The target is very short patch repair endonuclease from Enterobacterales.

Target sequence: MADVHSSAIRSKNMKAIRNCDTAIEIKLAAILEDAGFQFRTQVKELPGKPDFVIDEYRKIIFTHGCFWHHHECYLFKVPMTRTEFWMNKLGKNVLRDIAINEKLRSDGWHVMVIWECAIKGRFRLPAQELSERIEEWICAGSGSVEIDTKGIHNKNV

Starting minibinder sequence: MSDEEEKKEEIEELADELEDQADLLEDLAYEVMEDDDDDEDKKYMAEAFLEFLLDFYKLLQKFEKLDPSGFDKYLKEYEKFMKLYEELAKQ

Co-folded model of the target and the binder:
Amino acid sequence: MADVHSSAIRSKNMKAIRNCDTAIEIKLAAILEDAGFQFRTQVKELPGKPDFVIDEYRKIIFTHGCFWHHHECYLFKVPMTRTEFWMNKLGKNVLRDIAINEKLRSDGWHVMVIWECAIKGRFRLPAQELSERIEEWICAGSGSVEIDTKGIHNKNV
Amino acid sequence: MSDEEEKKEEIEELADELEDQADLLEDLAYEVMEDDDDDEDKKYMAEAFLEFLLDFYKLLQKFEKLDPSGFDKYLKEYEKFMKLYEELAKQ
């Protein structure tokens, strides 16, 4: 039988880790607020539960962890232990991400994915560059794009 | 390049690797908390966390030999992740 105390302790310890990811969300929210955009956060009723929705421009922004979403960058490593399990699990996540993007696009949304490596870590984009690329895309961009350590890119889908 | 400059570059590279590995550990830990997986998947996630934690420890050992004065920062990170692993392993 699983230890109930162990599960509760795990939740508390994991919340301490989430403080770092909350900082990413706070940083992006500050960018959107400073630019004067109205937005919703953690929008659970939309496919993929987007982190940010800018309704006026029909724009959606996701932030993606590089490990969990299989971003081919320096922050991604395939575990050597149970590699087949991990390749299958991460592959399913990639397929889910593609399906979510297609659903949102078919509903008339424009979608940006910002990879964690572009926001934190040692190759992250300069704060001003990140802000400018986001503002420019919200105001004048379209389609599906992503931001990584090399800047903003169109996704061919 | 002088030996002193070469050592500084090696220390900076190790610090970069430690910071990258810590970011990976944090990302994995966050996904375990957010994931609605069954008990078997959670065990595999704890196994991957341990694997990446051992990689961090190996880098930490190298760092200690090169820059003992800068070691405490990363030792605190290791101790944090070790405590998290101990909680994950109790699942």
């Amino acid at each position: 039988m699983a230890d109930v105390h162990s599960s509760a302790i795990r939740s508390k310890n994991m919340k301490a880790i989430r403080n770092c990811d909350t900082a990413i969300e706070i940083k992006l929210a500050a960018i959107l607020e400073d630019a004067g955009f109205q937005f919703r956060t953690q929008v659970k009723e939309l496919p993929g539960k987007p982190d940010f929705v800018i309704d006026e421009y029909r724009k959606i922004i996701f932030t993606h962890g590089c490990f969990w979403h299989h971003h081919e960058c320096y922050l991604f490593k395939v575990p050597m232990t149970r590699t087949e399990f991990w390749m299958n699990k991460l592959g399913k996540n990639v397929l889910r991400d593609i399906a979510i993007n297609e659903k949102l696009r078919s509903d008339g949304w424009h979608v940006m994915v910002i990879w964690e490596c572009a926001i934190k870590g040692r190759f992250r984009l300069p704060a001003q560059e990140l802000s400018e690329r986001i503002e420019e895309w919200i105001c004048a961009g379209s389609g599906s794009v992503e931001i990584d350590t090399k800047g903003i890119h169109n996704k061919n889908v | 390049m002088s030996d002193e400059e070469e050592k500084k570059e090696e220390i900076e590279e190790l610090a970069d690797e430690l910071e990258d590995q810590a970011d990976l550990l944090e990302d994995l830990a966050y996904e375990v908390m957010e994931d609605d997986d069954d008990d078997e998947d959670k065990k595999y996630m704890a196994e991957a966390f341990l694997e990446f934690l051992l990689d961090f420890y190996k880098l930490l050992q190298k760092f200690e030999k090169l820059d003992p004065s800068g070691f405490d920062k990363y030792l605190k990170e290791y101790e944090k992740f070790m405590k998290l692993y101990e909680e994950l392993a109790k699942q």

Every structure and outcome described here is a computational prediction rather than a measurement.

## Candidate 1: E34->H and Y44->W

E34->H in the binder's loop and Y44->W in its second helix give a candidate inferior by the score to the starting design, our reference. H34 gains a contact with the target's R18, while W44 rests against the target's R82 and F85 as tyrosine does. These contacts don't explain the decline.

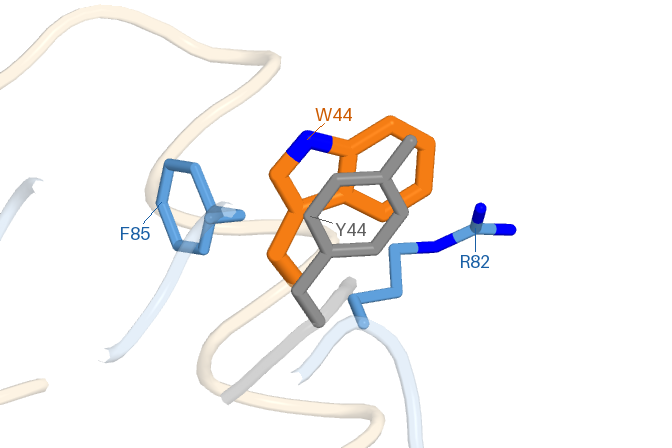
Y44->W, with the old side chain in gray, the new one in orange and the target's R82 and F85 in blue. Throughout, dashed lines are the polar contacts of just the one model drawn; only those that persist from model to model count as bonds in the text.

## Candidate 2: D55->E

In helix 2, D55->E is expected to make little difference. Both acids form a salt bridge with the target's K77, so the pairing seems to tolerate an extra carbon.

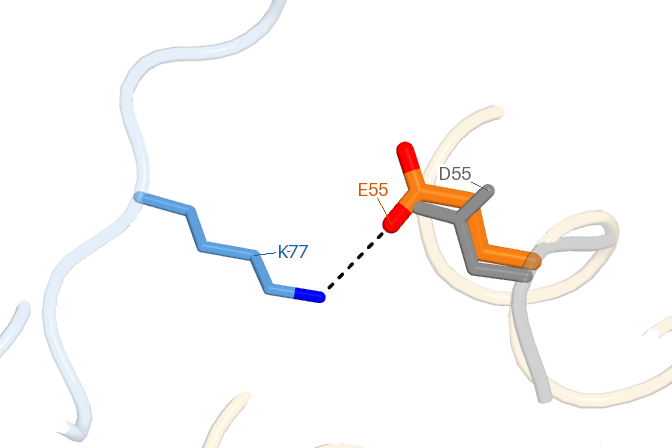
D55->E beside the target's K77.

## Candidate 3: E47->N

E47->N, also in helix 2, is expected to hurt. Glutamate lies against the target's R82 and pairs with its charge, whereas the shorter, neutral asparagine only grazes the target's T81. Losing that hold on the arginine is the likely cost.

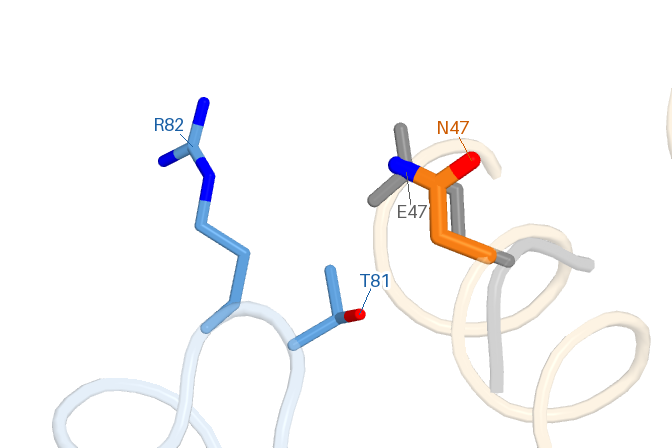
E47->N with the target's T81 and R82.

## Candidate 4: D35->E

The loop mutation D35->E scores about level with the reference. The longer acid stays against the target's W68, adds a hydrogen bond to it and moves its salt bridge from the target's K89 to R96, apparently an even trade.

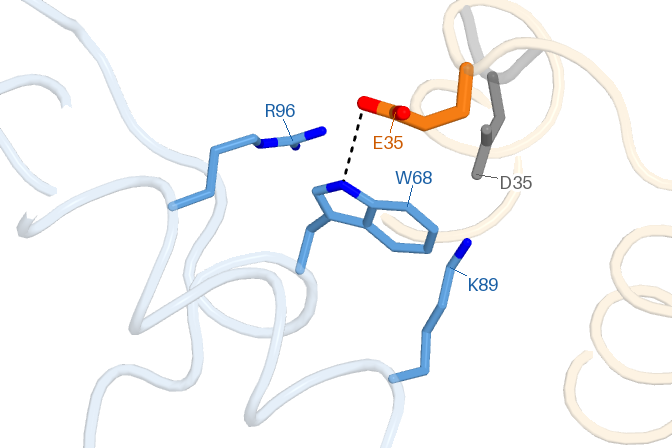
D35->E among the target's W68, K89 and R96.

## Candidate 5: E26->D

Shortening a helix 1 acid with E26->D leaves the score essentially unchanged. Aspartate hardly reaches the target's K120 and the salt bridge disappears, suggesting that this bridge contributes little.

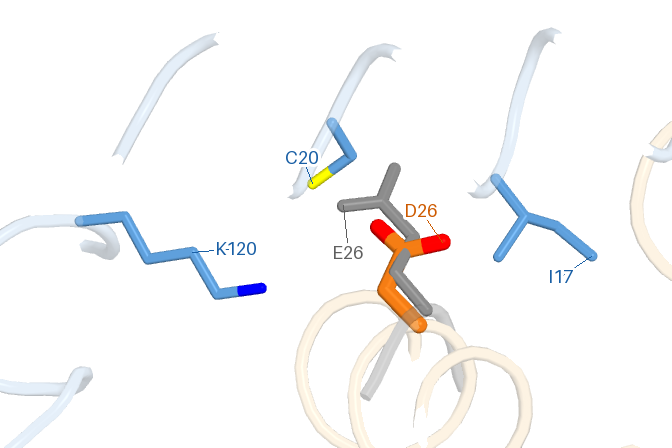
E26->D with the target's I17, C20 and K120.

## Candidate 6: L84->K

L84->K in helix 3 is predicted to be neutral. Leucine touches the target's N13 and I17, while lysine finds no lasting partner. That packing appears dispensable.

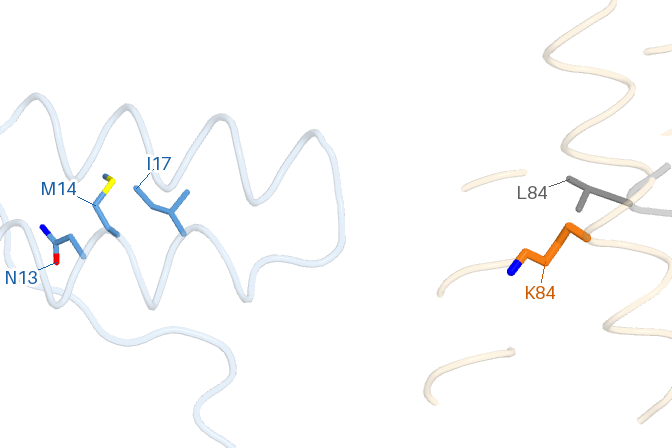
L84->K near the target's N13, M14 and I17.

## Candidate 7: Y44->R and D55->N

Together, the helix 2 mutations Y44->R and D55->N are expected to hurt. R44 still contacts the target's R82 and F85, but brings a positive charge close to R82. Neutral N55 gives up the salt bridge to the target's K77. Either change in charge could be responsible.

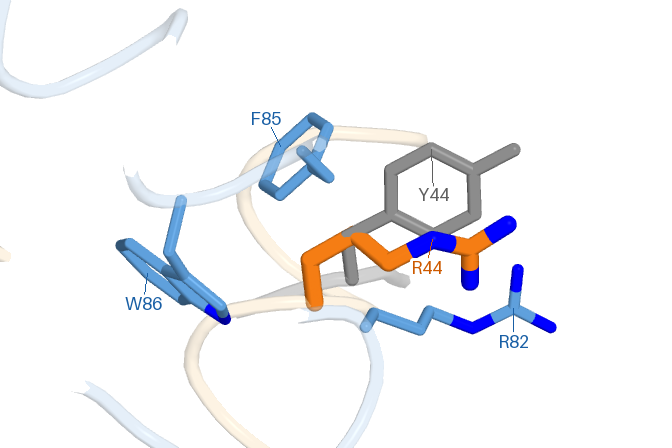
Y44->R with the target's R82, F85 and W86.

## Candidate 8: D16->Y and F52->R

The candidate with D16->Y in helix 1 and F52->R in helix 2 is inferior by the score. Y16 keeps touching the target's R122 without the salt bridge, and adds a contact with G121 and a hydrogen bond to R124 nearby. R52 hydrogen-bonds to the backbone of the target's K77 but loses the ring's contacts with the target's F67 and P79.

The binder also shifts position. Putting a charge on a nonpolar patch is a plausible cause of the decline, though neither mutation is tested alone.

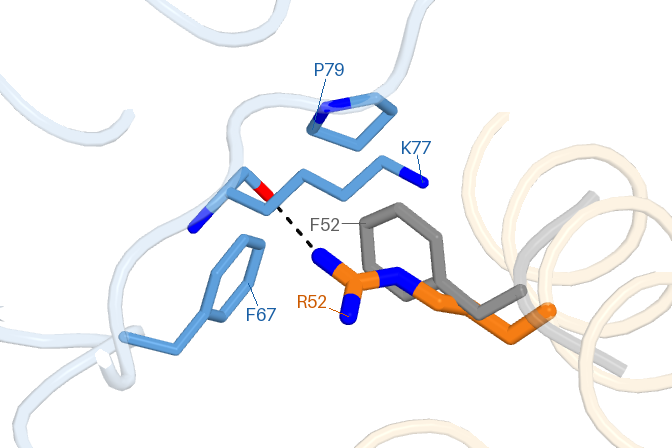
F52->R against the target's F67, K77 and P79.

## Candidate 9: D35->N and Y44->E

Pairing D35->N in the loop with Y44->E in helix 2 is expected to hurt. N35 stays on the target's W68 but loses the salt bridge to its K89. E44 gains a bridge to the target's R82, while the binder's E47 loses its own. The two acids may be competing for one arginine, so a new salt bridge need not be a net gain.

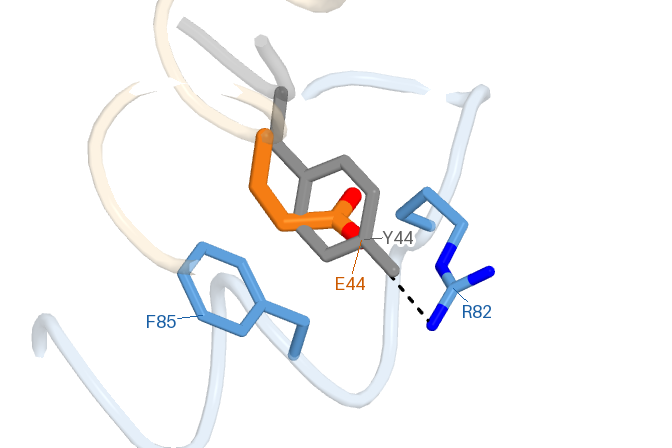
Y44->E beside the target's R82 and F85.

## Candidate 10: K42->E and E51->H

With K42->E and E51->H in helix 2, the design is far inferior by the score. Position 42 has no stable target contact with either side chain. E51, however, sits against the target's P79 and M80 and hydrogen-bonds to the backbone of M80 and T81, as well as the T81 side chain. Histidine retains only the packing against M80, and the binder's D55 also loses its salt bridge. The broken hydrogen bond network is the leading suspect, although K42->E may contribute.

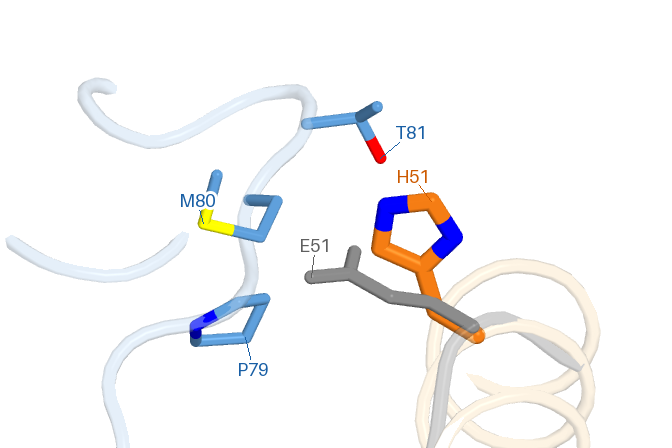
E51->H with the target's P79, M80 and T81.

## Candidate 11: M45->F

M45->F in helix 2 roughly ties with the reference. Phenylalanine meets the same target residues as methionine, W68, W86 and K89, so the ring seems to fit without adding much.

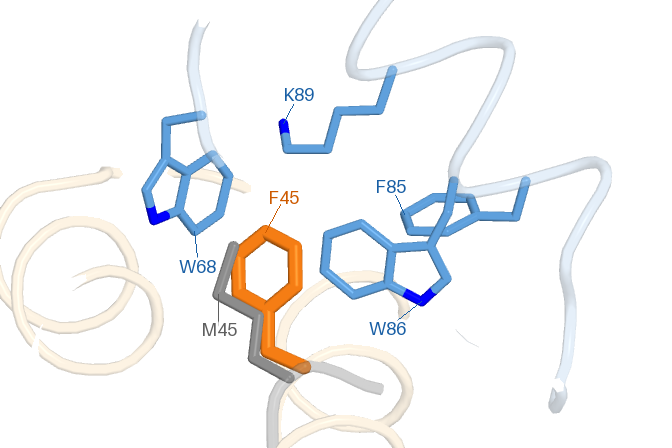
M45->F among the target's W68, F85, W86 and K89.

## Candidate 12: D37->S

Little change is expected from the loop mutation D37->S. A salt bridge to the target's K89 becomes a hydrogen bond, which may suffice because the binder's D35 and D41 still pair with that lysine.

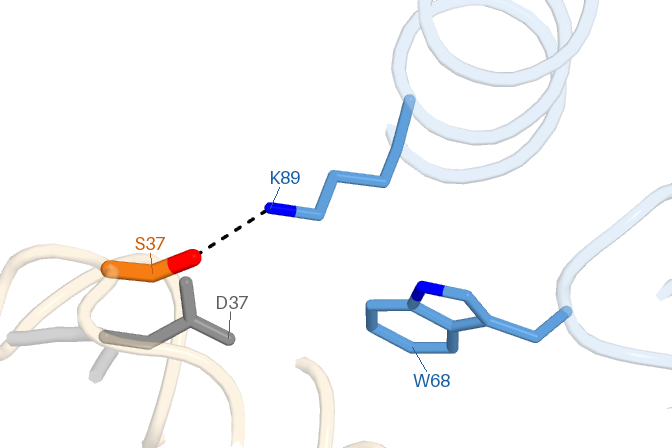
D37->S near the target's W68 and K89.

## Candidate 13: M45->H

Back in helix 2, M45->H is comparable to the reference by the score. Histidine keeps the contacts with the target's W68, W86 and K89 and also reaches its F85. This site appears to accept a fairly large side chain, even a more polar one.

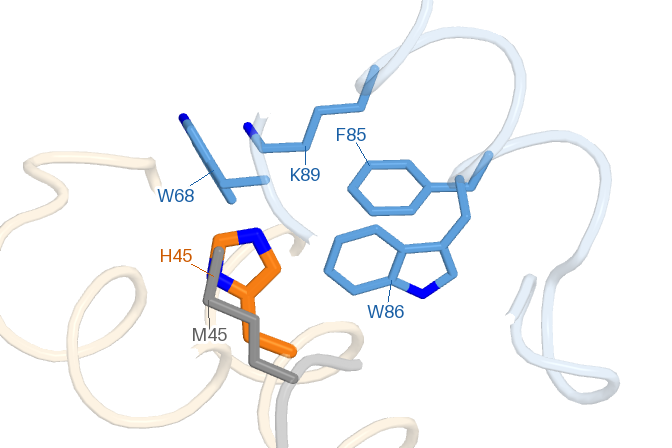
M45->H with the target's W68, F85, W86 and K89.

## Candidate 14: E51->S

On its own, E51->S in helix 2 is expected to hurt, leaving the starting design as the reference. Serine loses all of glutamate's contacts with the target's P79, M80 and T81. It is probably too short to replace a carboxylate that reaches the loop and accepts its hydrogen bonds.

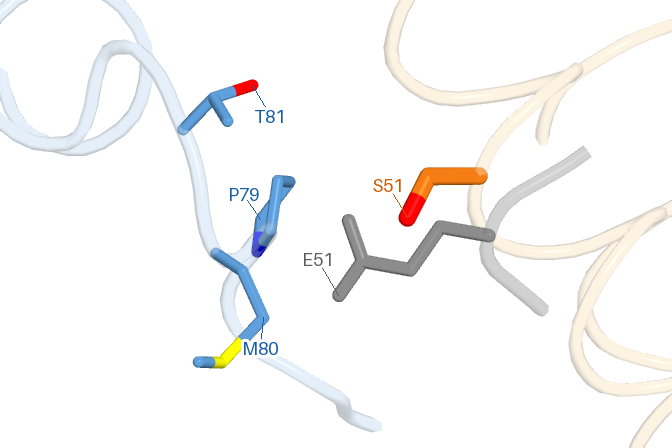
E51->S facing the target's P79, M80 and T81.

## Candidate 15: A29->D

A29->D in helix 1 is superior by the score, and this candidate becomes the reference. Alanine touches the target's I17, whereas aspartate lies against its R18 and forms a salt bridge. The binder shifts, bringing its L84 against R18 too and taking its M33 off the target's M14. The new charge pair and placement seem to outweigh any repulsion from the target's nearby D21.

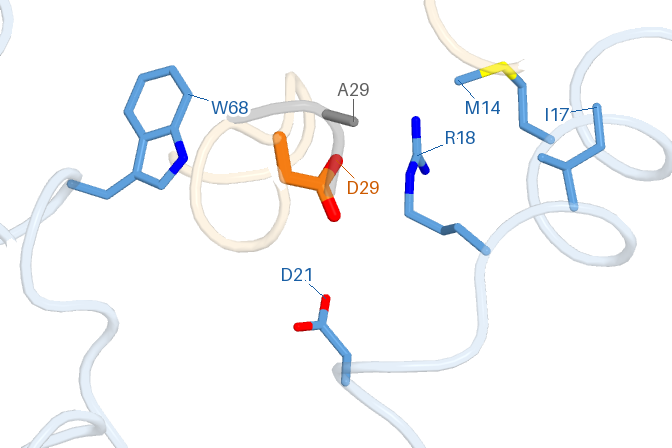
A29->D with target residues including I17, R18 and D21.

## Candidate 16: D16->Y and D27->S

Adding D16->Y and D27->S to helix 1 is expected to help, and both carry forward with A29->D as the new reference. Y16 stays against the target's R122 but loses the salt bridge. D27 touches the target's F67 and E116, placing two acids close together. Serine instead hydrogen-bonds to E116 and the F67 backbone. Nearby, the binder's L24 trades the target's F67 for L75 and F76.

Replacing repulsion with a hydrogen bond is an appealing explanation. Still, neither mutation is isolated, and D16->Y also appears in the inferior candidate 8, so the credit belongs to the pair.

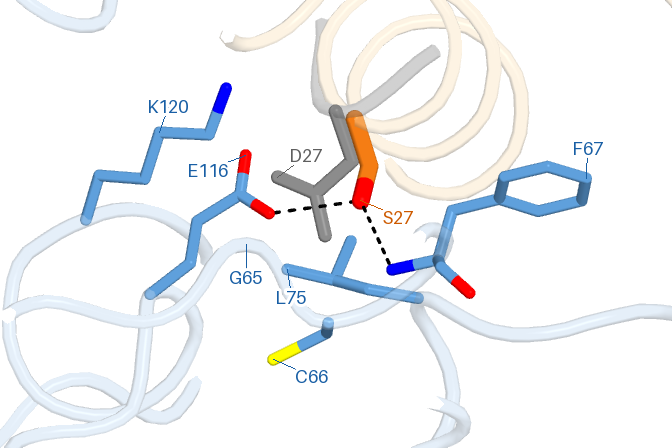
D27->S among target residues including C66, F67 and E116.

## Candidate 17: M33->N and E51->K

M33->N in the loop and E51->K in helix 2 are expected to hurt badly, so neither is kept. The binder cannot be placed reliably, leaving its new contacts unknown. In the reference, M33 has no lasting target contact, while E51 holds the target's P79 to T81 segment. Lysine's side chain cannot accept those hydrogen bonds, making the charge reversal the likelier cause.

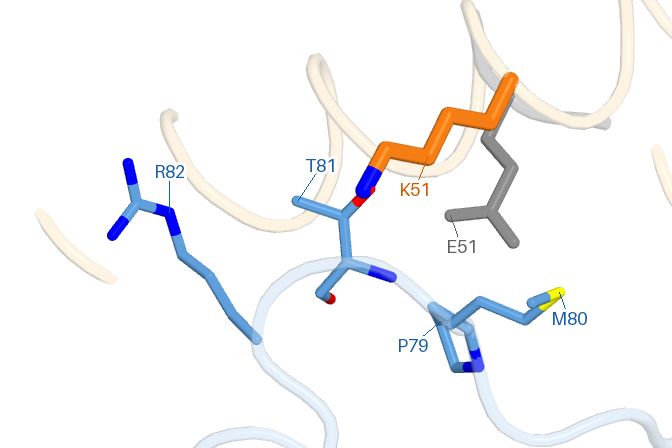
E51->K laid onto the reference's pose, with the target's P79, M80, T81 and R82.

## The final design

Candidate 16 is the best overall, carrying D16->Y, D27->S and A29->D. It is far superior to the starting design by the score, and its interface is predicted with confidence.

Final sequence: MSDEEEKKEEIEELAYELEDQADLLESLDYEVMEDDDDDEDKKYMAEAFLEFLLDFYKLLQKFEKLDPSGFDKYLKEYEKFMKLYEELAKQ

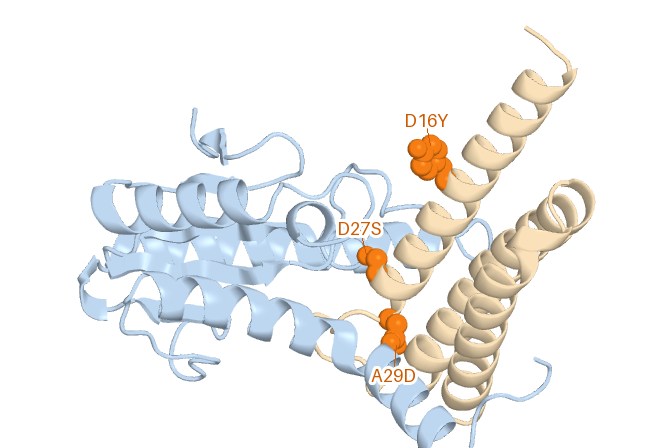
The final complex, with the target in pale blue, the binder in pale orange and the side chains changed from the start as orange spheres.

## What this target wants

The predictions favor a glutamate at binder position 51 to hydrogen-bond with the target's M80 and T81, and acids at 47 and 29 to pair with its R82 and R18. Single mutations support each of these. At 55, either acid serves the target's K77.

Paired mutations give less direct support for a small, neutral hydrogen-bonding residue at 27 beside the target's E116, accompanied here by tyrosine at 16. They also suggest keeping phenylalanine at 52 against the target's F67 and P79, and tyrosine at 44 against its R82 and F85. Binder position 45 accepts methionine, phenylalanine or histidine, while 26, 35, 37 and 84 tolerate the single changes tried in the starting design.

Above all, the predictions argue against replacing the binder's E51. They also discourage removing the acid at 47 and, more tentatively, placing a charge at 44 or 52 or an acid next to the target's E116.